Recognition of a Corynebacterium diphtheriae helix-turn-helix regulator by an antibody Fv

The surface covered in this study consists mainly of a helical stretch and a neighbouring glycine-rich loop, and it mixes charged, polar and aromatic side chains. It belongs to a helix-turn-helix transcriptional regulator from Corynebacterium diphtheriae, possibly to just one domain of that protein. All structures and effects on binding described here come from prediction, and none from the bench.

Target sequence: MEKGETTLAKITKNAPTVARALELKPQQSFEELLRTTGLSQGQLKFALDKLQAVGLVVREGGWGVHGTTYHWSAQT

Starting Fv: VH: EVQLQQSGAELVRPGALVKLSCKASGFTFTNYDYHWVKQRPEQGLELIGWIDPKFGKTIYDPKFQDKASITADTSSNTAYLQLSSLTSEDTAVYYCARPQSWWTLYWGQGTTLTVSS VL: DIKMTQSPSSMSASLGESVTITCKASRDIDESLSWYQQKPWKSPKTLIYYADELEDGVPSRFSGSGSGQDYSLTISSLESDDTATYYCLQDYSDLFTFGSGTKLELK

Modelled complex:
């Protein structure tokens, strides 16, 4: 367990879950993240919002459904 | 500074066509969707639809599918709402808005459209 | 096609009182609900997001609550500046929808 997971939980409770999902598959759509994290839609939205605000997750694309993906800022 | 600058008020006749604009500045245009919202005094706020200019996708509320056409021009950083076959029911204020986050919208100042015979 | 039923349609209250406005969604929206304040001739302003999260710069006398289908906005210690129309908005689906609005007037 990396030290970063304890620090991530201070951002939001579900941040470690999102980080783990993006470590396994680095670039995912919102729908893919729902499946890989097992979070509810609201839980995932909230976690992504907080992670983007601190620069740890990057959104590539618009707020539309198709083509928009999320990745960890350190992973390219 | 983030801005959504909408075009000026319009006074048009029934049956006409109008194209409203929403010019974006202070951010990367293609990083956001652009929503159009209609507001009539007695009817509140209604989403017309939105466009994702990066991927060219539009989505319309079914109620507006035969009334509205939403487009964007990435060279001018401008989203457009075209309304056709105008009637008095189209008299409203029209807002453009983009997401500020998952949960919040940044709004333009609104454009008043009056359809008068 | 998520319908938001907002109540009441209008209300009057006195300075310093508390009021509560409700919205009911036609389905579970997983707390994907925001509250907006709109004053005459102005664009709507976000007060609350994710059901109970206060937008930066909004006074703490505004609070949100709810889950599933049932949500409320409470405004405590009413001030004259709170005269406005309030709307809920669901953004659970790609086609977000608003409640019908609540006009709040202070006596």
């Amino acid at each position: 367990m990396e030290k970063g997971e304890t620090t991530l939980a201070k951002i939001t409770k579900n941040a470690p879950t999102v980080a783990r999902a993006l470590e396994l598959k680095p670039q995912q759509s919102f729908e893919e993240l729902l499946r890989t994290t097992g979070l509810s839609q609201g839980q995932l939205k909230f976690a992504l919002d907080k992670l983007q605000a601190v620069g740890l997750v990057v959104r590539e694309g618009g707020w539309g459904v198709h083509g928009t993906t999320y990745h960890w800022s350190a992973q390219t | 500074e983030v801005q959504l600058q909408q075009s000026g008020a319009e006074l048009v006749r029934p049956g006409a066509l109008v194209k409203l604009s929403c010019k974006a500045s202070g951010f990367t245009f293609t990083n956001y969707d652009y929503h159009w919202v209609k507001q009539r005094p007695e009817q509140g706020l209604e989403l017309i639809g939105w466009i994702d200019p990066k991927f060219g996708k539009t989505i319309y509320d079914p109620k507006f599918q035969d009334k509205a056409s939403i487009t964007a021009d990435t060279s001018s950083n401008t989203a457009y709402l075209q309304l056709s076959s105008l009637t008095s029911e189209d008299t409203a204020v029209y807002y453009c808005a983009r997401p500020q986050s998952w949960w919040t919208l940044y709004w333009g100042q609104g454009t008043t459209l009056t359809v008068s015979s | 096609d998520i319908k938001m039923t907002q109540s009441p349609s209008s209300m009057s209250a006195s300075l310093g009182e508390s009021v509560t406005i409700t919205c009911k969604a036609s389905r579970d929206i997983d707390e994907s609900l925001s509250w907006y304040q709109q004053k005459p001739w102005k664009s709507p302003k976000t007060l609350i997001y994710y059901a109970d999260e206060l937008e930066d710069g909004v006074p703490s006398r505004f609070s949100g609550s709810g889950s599933g289908q049932d949500y409320s906005l409470t405004i405590s210690s009413l001030e004259s500046d709170d005269t406005a129309t309030y709307y809920c908005l669901q953004d659970y689906s790609d086609l977000f929808t608003f409640g019908s609005g609540t006009k709040l007037e202070l006596k």

Antibody residues are marked HC (heavy chain) or LC (light chain) and numbered sequentially along each chain. Residues without a chain label belong to the target. Each round mutates the baseline, meaning the best design so far.

1. HC F55L in CDR-H2 and LC Y92H in CDR-L3 each replace an aromatic side chain with a smaller one. The starting Fv has no reliable placement on the target, so neither old residue has assignable contacts. Relative to the baseline, the pair makes the Fv a poorer predicted binder. The variant cannot be placed reliably either, which leaves the cause unknown, and both mutations are dropped.

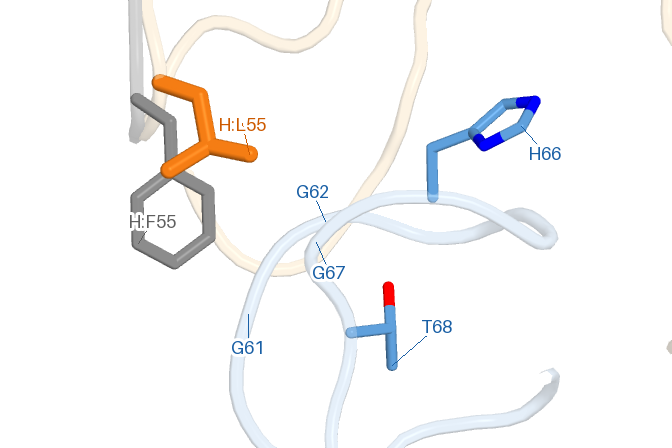
HC F55L is shown near G61, G62, H66 and G67, with the old side chain in gray, the new one in orange and target residues in blue. The close-ups each come from a single predicted structure, whose polar contacts are dashed; only those that persist from model to model count as bonds in the text.

2. LC Y50E exchanges a CDR-L2 tyrosine, whose partners are still undefined, for an acid. Binding to the target drops in the model. The placement remains uncertain, so contacts offer no explanation, and the tyrosine stays.

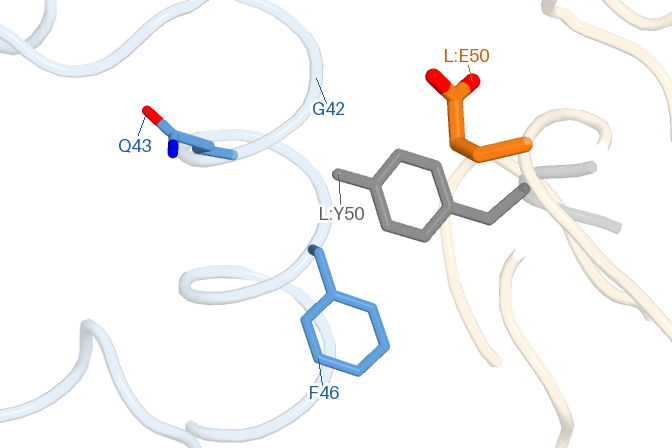
LC Y50E is shown with target residues G42, Q43 and F46.

3. HC W102F shrinks an aromatic side chain in CDR-H3, and LC S32D adds a negative charge to CDR-L1. Neither original residue has dependable contacts. The prediction for this pair is that binding is up, and a well-defined complex emerges. HC F102 nestles against F30, K45, L48 and W63, while LC D32 forms a salt bridge with K45. A lysine offers both a hydrocarbon stem and a charged tip, so the new residues plausibly complement different parts of it. Their separate contributions are unknown, and both enter the baseline.

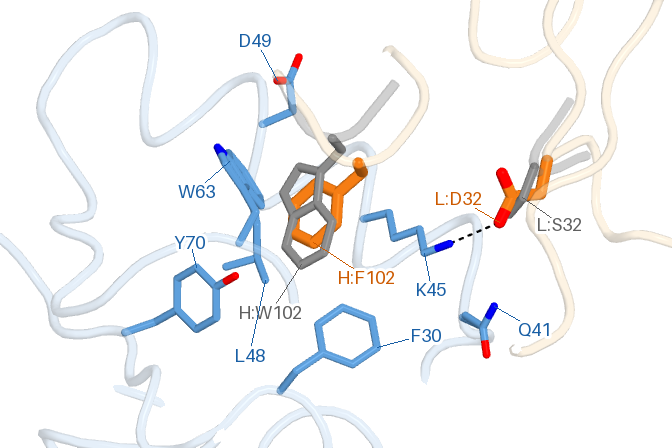
HC W102F and LC S32D are shown with target residues F30, Q41, K45, L48, D49, W63 and Y70.

4. HC F55L returns, now with LC Y50I. In the baseline, HC F55 rests on H66 in the target's loop, and LC Y50 lies across G42 and F46 in the helix. Upon these mutations, the complex is predicted to form less readily. HC L55 still reaches H66, but LC I50 retains only F46. Glycine leaves a helix surface open to a flat ring, which a branched side chain may cover poorly. That reading fits the glutamate result at LC 50, although HC F55L could share the blame. Neither mutation is kept.

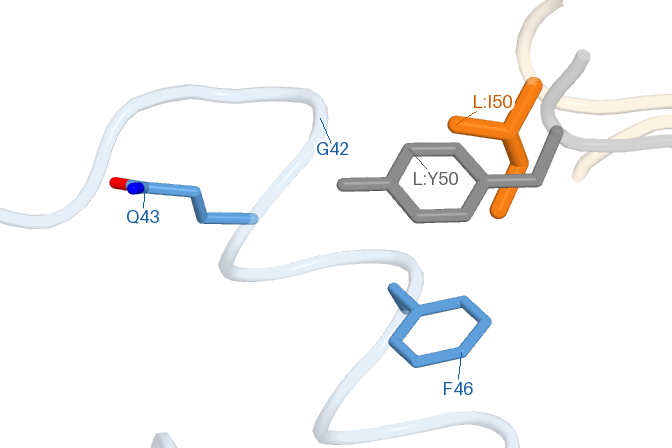
LC Y50I is shown with target residues G42, Q43 and F46.

5. HC Q100W puts a bulky ring into CDR-H3, at a residue that makes a backbone hydrogen bond with W63. Under this mutation, the interface is expected to become weaker. The tryptophan finds no lasting partner, and HC N31 leaves G62, although HC F102 gains contact with D49 and LC D32 lies closer against K45. The added bulk may disturb the CDR without covering any target surface. The baseline is unchanged.

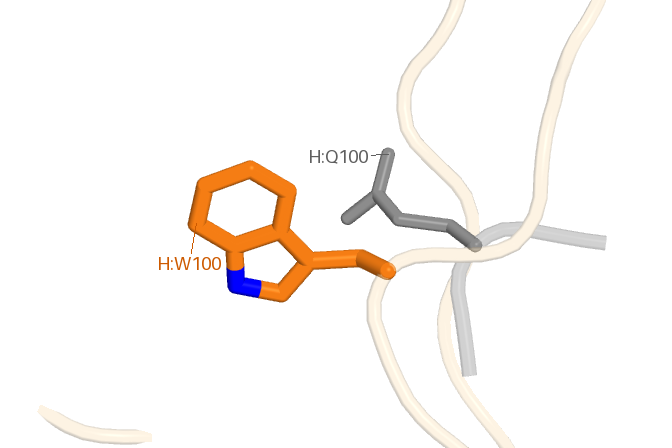
HC Q100W is shown with no target residue near enough to be drawn.

6. LC D91H replaces an acid in CDR-L3 that has a backbone hydrogen bond with K45. Compared with the baseline, the mutant is a better binder in the model. The histidine preserves that bond and LC D32 settles against K45, while the bond between HC Q100 and W63 disappears. The contacts do not clearly explain the gain. One possibility is that removing a nearby negative charge helps LC D32 seat itself. LC H91 is carried forward.

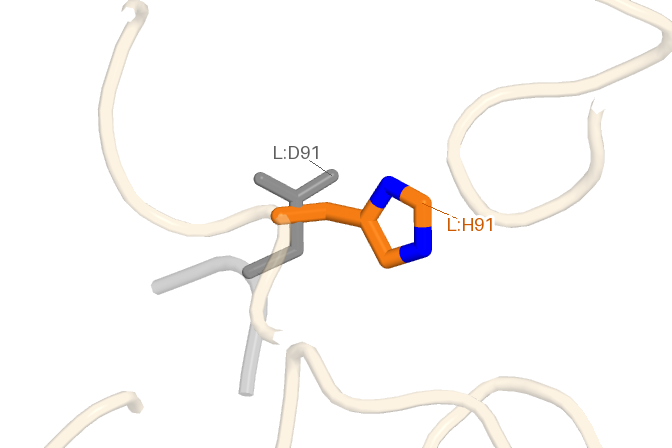
LC D91H is shown alone, as no target residue lies close enough to be drawn.

7. LC Y49E changes a framework tyrosine that hydrogen-bonds to K50. With the glutamate in place, modelled binding falls. An acid might seem a natural partner for that lysine, but it ends up near D49, and the hydrogen bond is lost. Repulsion between like charges is the likely penalty, a reminder that a charge meets the whole neighbourhood of its position. The tyrosine is retained.

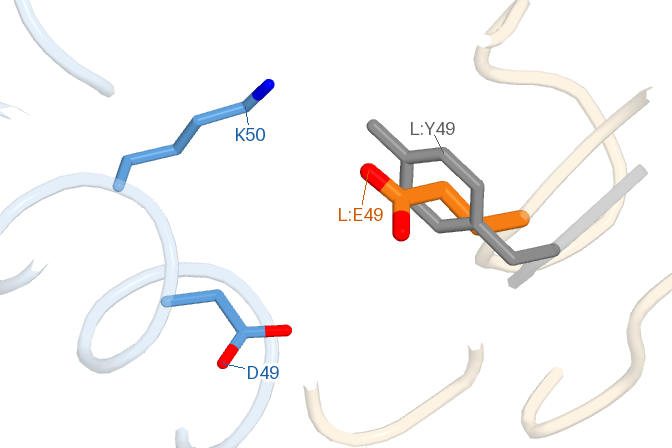
LC Y49E is shown with target residues D49 and K50.

8. HC W103F trims a CDR-H3 ring that lies against K45, F46 and D49. Here the computed call is that binding is up. The phenylalanine keeps K45 and F46 but gives up D49. Elsewhere, HC F102 gains a backbone hydrogen bond with D49, HC D33 bonds to the backbone of G64, and LC Y49 meets F46, while LC D32 loses some close contact with K45. The smaller ring seems to let its neighbours settle onto the target, and it joins the baseline.

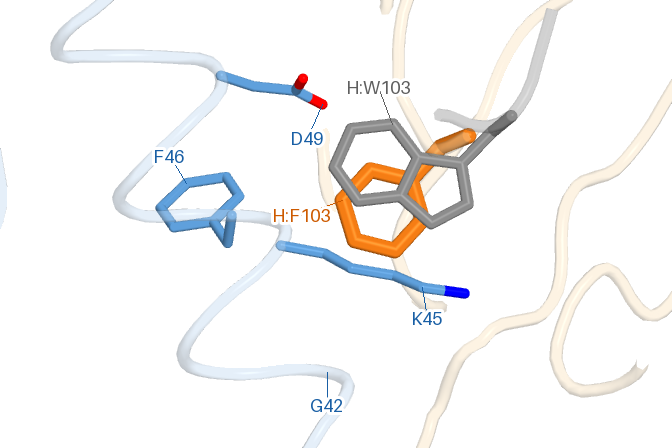
HC W103F is shown with target residues G42, K45, F46 and D49.

9. HC S101T adds a methyl group to a CDR-H3 serine that only grazes D49 and W63. Upon this mutation, the modelled complex forms about as readily as before. The threonine sits more fully against D49, but a methyl group probably gains little beside a charged residue. The baseline keeps serine.

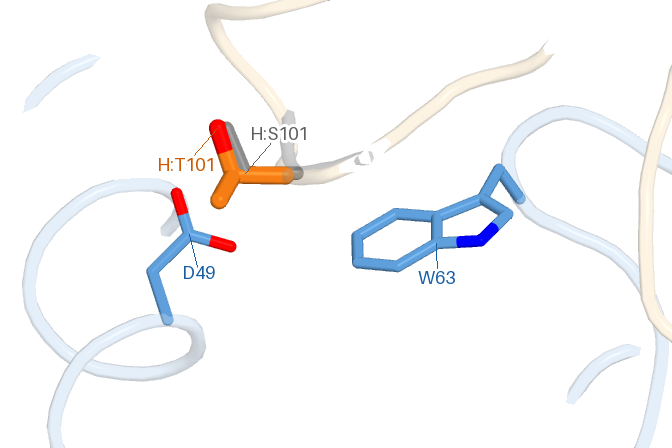
HC S101T is shown with target residues D49 and W63.

10. HC F55N and HC F102L are made together. HC F55 now lies on G67, while HC F102 contacts F30, K45, L48, D49, W63 and Y70 and has its backbone bond with D49. Under this pair, the interface is predicted to become much weaker. The Fv shifts, and HC N55 merely brushes E60. HC L102 has backbone bonds with D49 and W63 but no longer nestles against F30, W63 or Y70. HC W50 picks up G61 and G62, whereas HC Y32, HC D33 and LC D30 lose their links to W63, G64 and S40, respectively. Poorer nonpolar packing is a plausible cause, though it cannot be pinned on either mutation. Both are discarded.

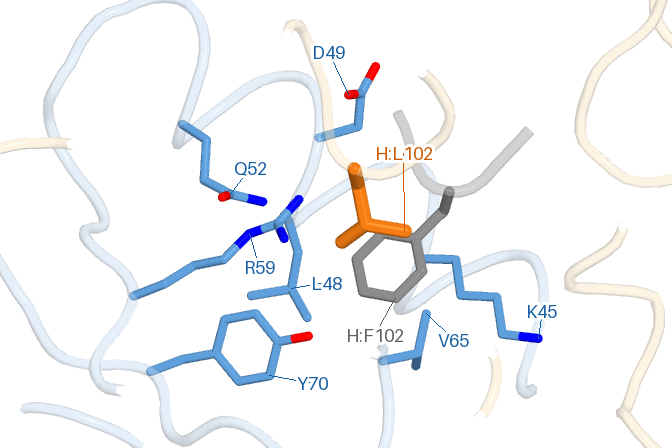
HC F102L is shown with target residues K45, L48, D49, Q52, R59, V65 and Y70.

11. LC Y92F removes the hydroxyl from a residue that leans on Q41 and shares a backbone hydrogen bond with it. Relative to the baseline, the result is an equivalent predicted binder. Both interactions survive, suggesting that the hydroxyl is dispensable. HC F55 gains V65, and HC D33 loses its bond to G64. The mutation is not adopted.

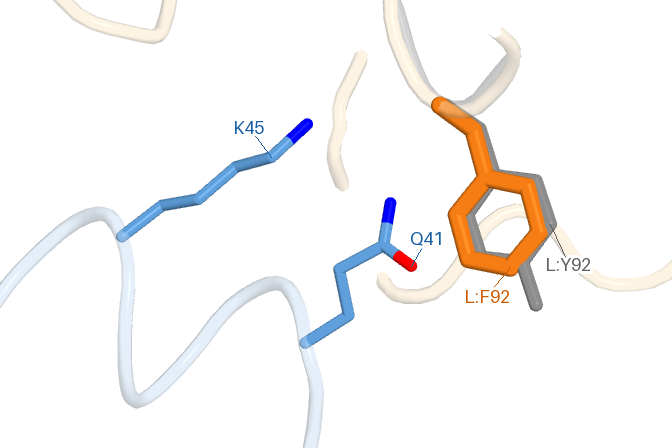
LC Y92F is shown with target residues Q41 and K45.

12. HC Y32A removes a CDR-H1 ring that rests on W63, and HC F102M replaces the ring lodged among F30, K45, L48, D49, W63 and Y70. Binding holds about steady, according to the model, but the Fv sits differently. The alanine makes no persistent contact. The methionine keeps K45, L48, Y70 and D49, backbone bond included, and trades F30 and W63 for V65. A flexible nonpolar chain can apparently serve here, at least in this pairing and orientation. The baseline stands.

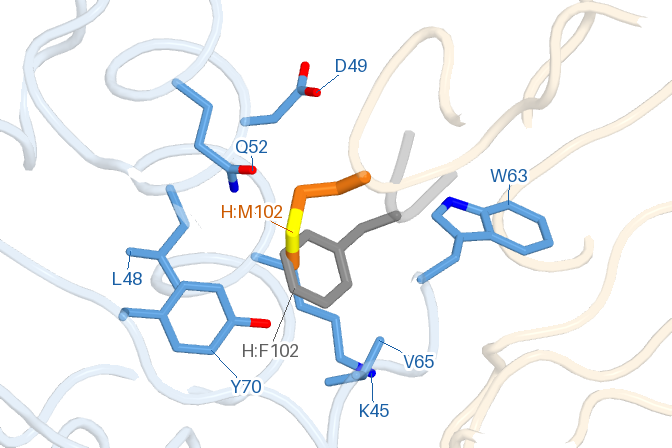
HC F102M is shown with target residues K45, L48, D49, Q52, W63, V65 and Y70.

13. HC F102E alone places an acid in that same cluster around L48 and W63. The prediction this time is that binding is far down, and the Fv no longer has a credible placement. A carboxylate would probably pay heavily for shedding water among nonpolar groups, and D49 could repel it despite the nearby K45. Phenylalanine stays.

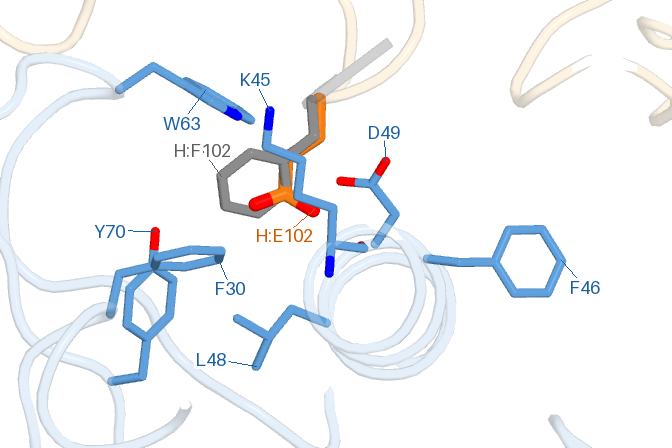
HC F102E, laid onto the baseline's pose, is shown with target residues F30, K45, F46, L48, D49, W63 and Y70.

14. HC D33V replaces a CDR-H1 acid that touches W63 and hydrogen-bonds to the backbone of G64. Upon this mutation, the complex is computed to form about as readily, in a shifted position. The valine meets G62, HC H35 lies against W63 and bonds to its backbone, and HC W50 reaches G61. Meanwhile HC Y32 leaves W63, HC F55 leaves G67 and HC F102 leaves F30. Gains and losses appear to cancel, as though the target's loop can be held in several ways. The aspartate remains.

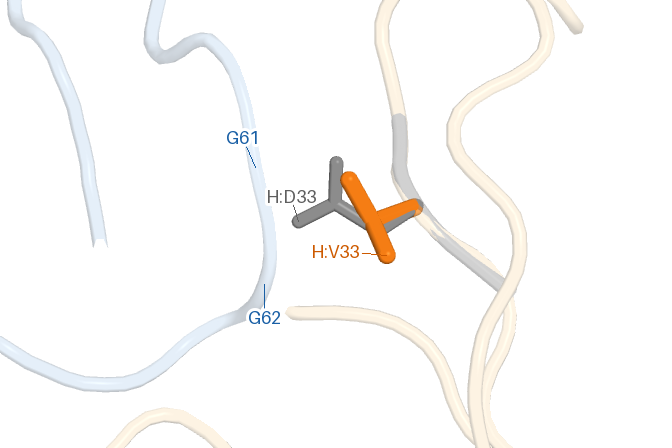
HC D33V is shown with target residues G61 and G62, the baseline binder being laid onto the variant's pose.

15. HC F103I substitutes a branched aliphatic side chain for the ring that sits against K45 and F46. Under this mutation, the modelled interface becomes far weaker. The isoleucine only skims K45 and D49. LC Y50 leaves G42 for K45 and D49, LC Y49 loses F46, and LC D30 loses its bond to the Q41 backbone. Since tryptophan and phenylalanine both reach F46, a flat aromatic face seems to be needed here, perhaps also to brace the adjacent light chain. The mutation is rejected.

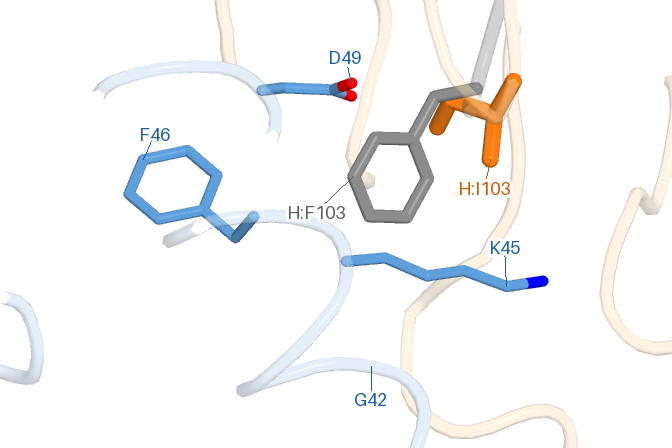
HC F103I is shown with target residues G42, K45, F46 and D49.

The best design overall is the one from round 8, carrying HC W102F, HC W103F, LC S32D and LC D91H. It is predicted to bind far better than the starting Fv, with a confidently modelled interface.

Final Fv: VH: EVQLQQSGAELVRPGALVKLSCKASGFTFTNYDYHWVKQRPEQGLELIGWIDPKFGKTIYDPKFQDKASITADTSSNTAYLQLSSLTSEDTAVYYCARPQSFFTLYWGQGTTLTVSS VL: DIKMTQSPSSMSASLGESVTITCKASRDIDEDLSWYQQKPWKSPKTLIYYADELEDGVPSRFSGSGSGQDYSLTISSLESDDTATYYCLQHYSDLFTFGSGTKLELK

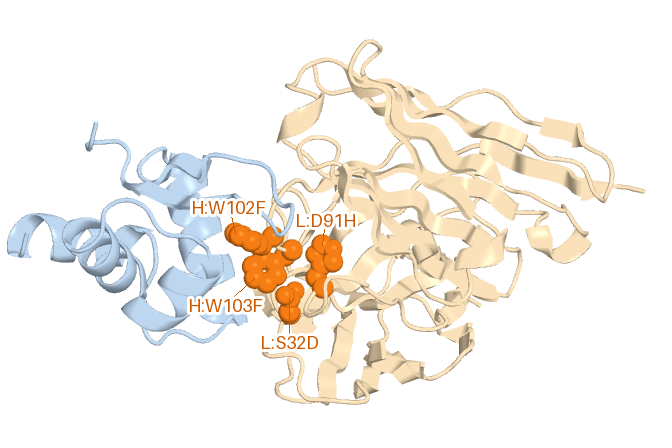
The final complex is shown with the target in pale blue, the Fv in pale orange and the side chains that differ from the start as orange spheres.

The predictions favor an interface built on CDR-H3 and the target's helix. HC 102 suits a nonpolar side chain, with phenylalanine reaching F30, K45, L48, W63 and Y70, and methionine tolerated in one pairing. HC 103 suits a compact aromatic ring against K45 and F46, with phenylalanine ahead of tryptophan and far ahead of isoleucine.

On the light chain, the favored design has an aspartate at LC 32 to pair with K45, histidine in place of aspartate at LC 91, and tyrosines at LC 49 and LC 50 to cover F46, K50 and G42. LC D30 adds hydrogen bonds from S40 to G42, and either tyrosine or phenylalanine at LC 92 serves Q41.

Contacts with the glycine-rich loop look more negotiable, since changes at HC 32 and HC 33 are absorbed with a change of pose. Every variant lacking HC F55 fares worse, though always with a second mutation present. The predictions argue against acids at HC 102, LC 49 and LC 50, against tryptophan at HC 100, and against giving up the ring at HC 103.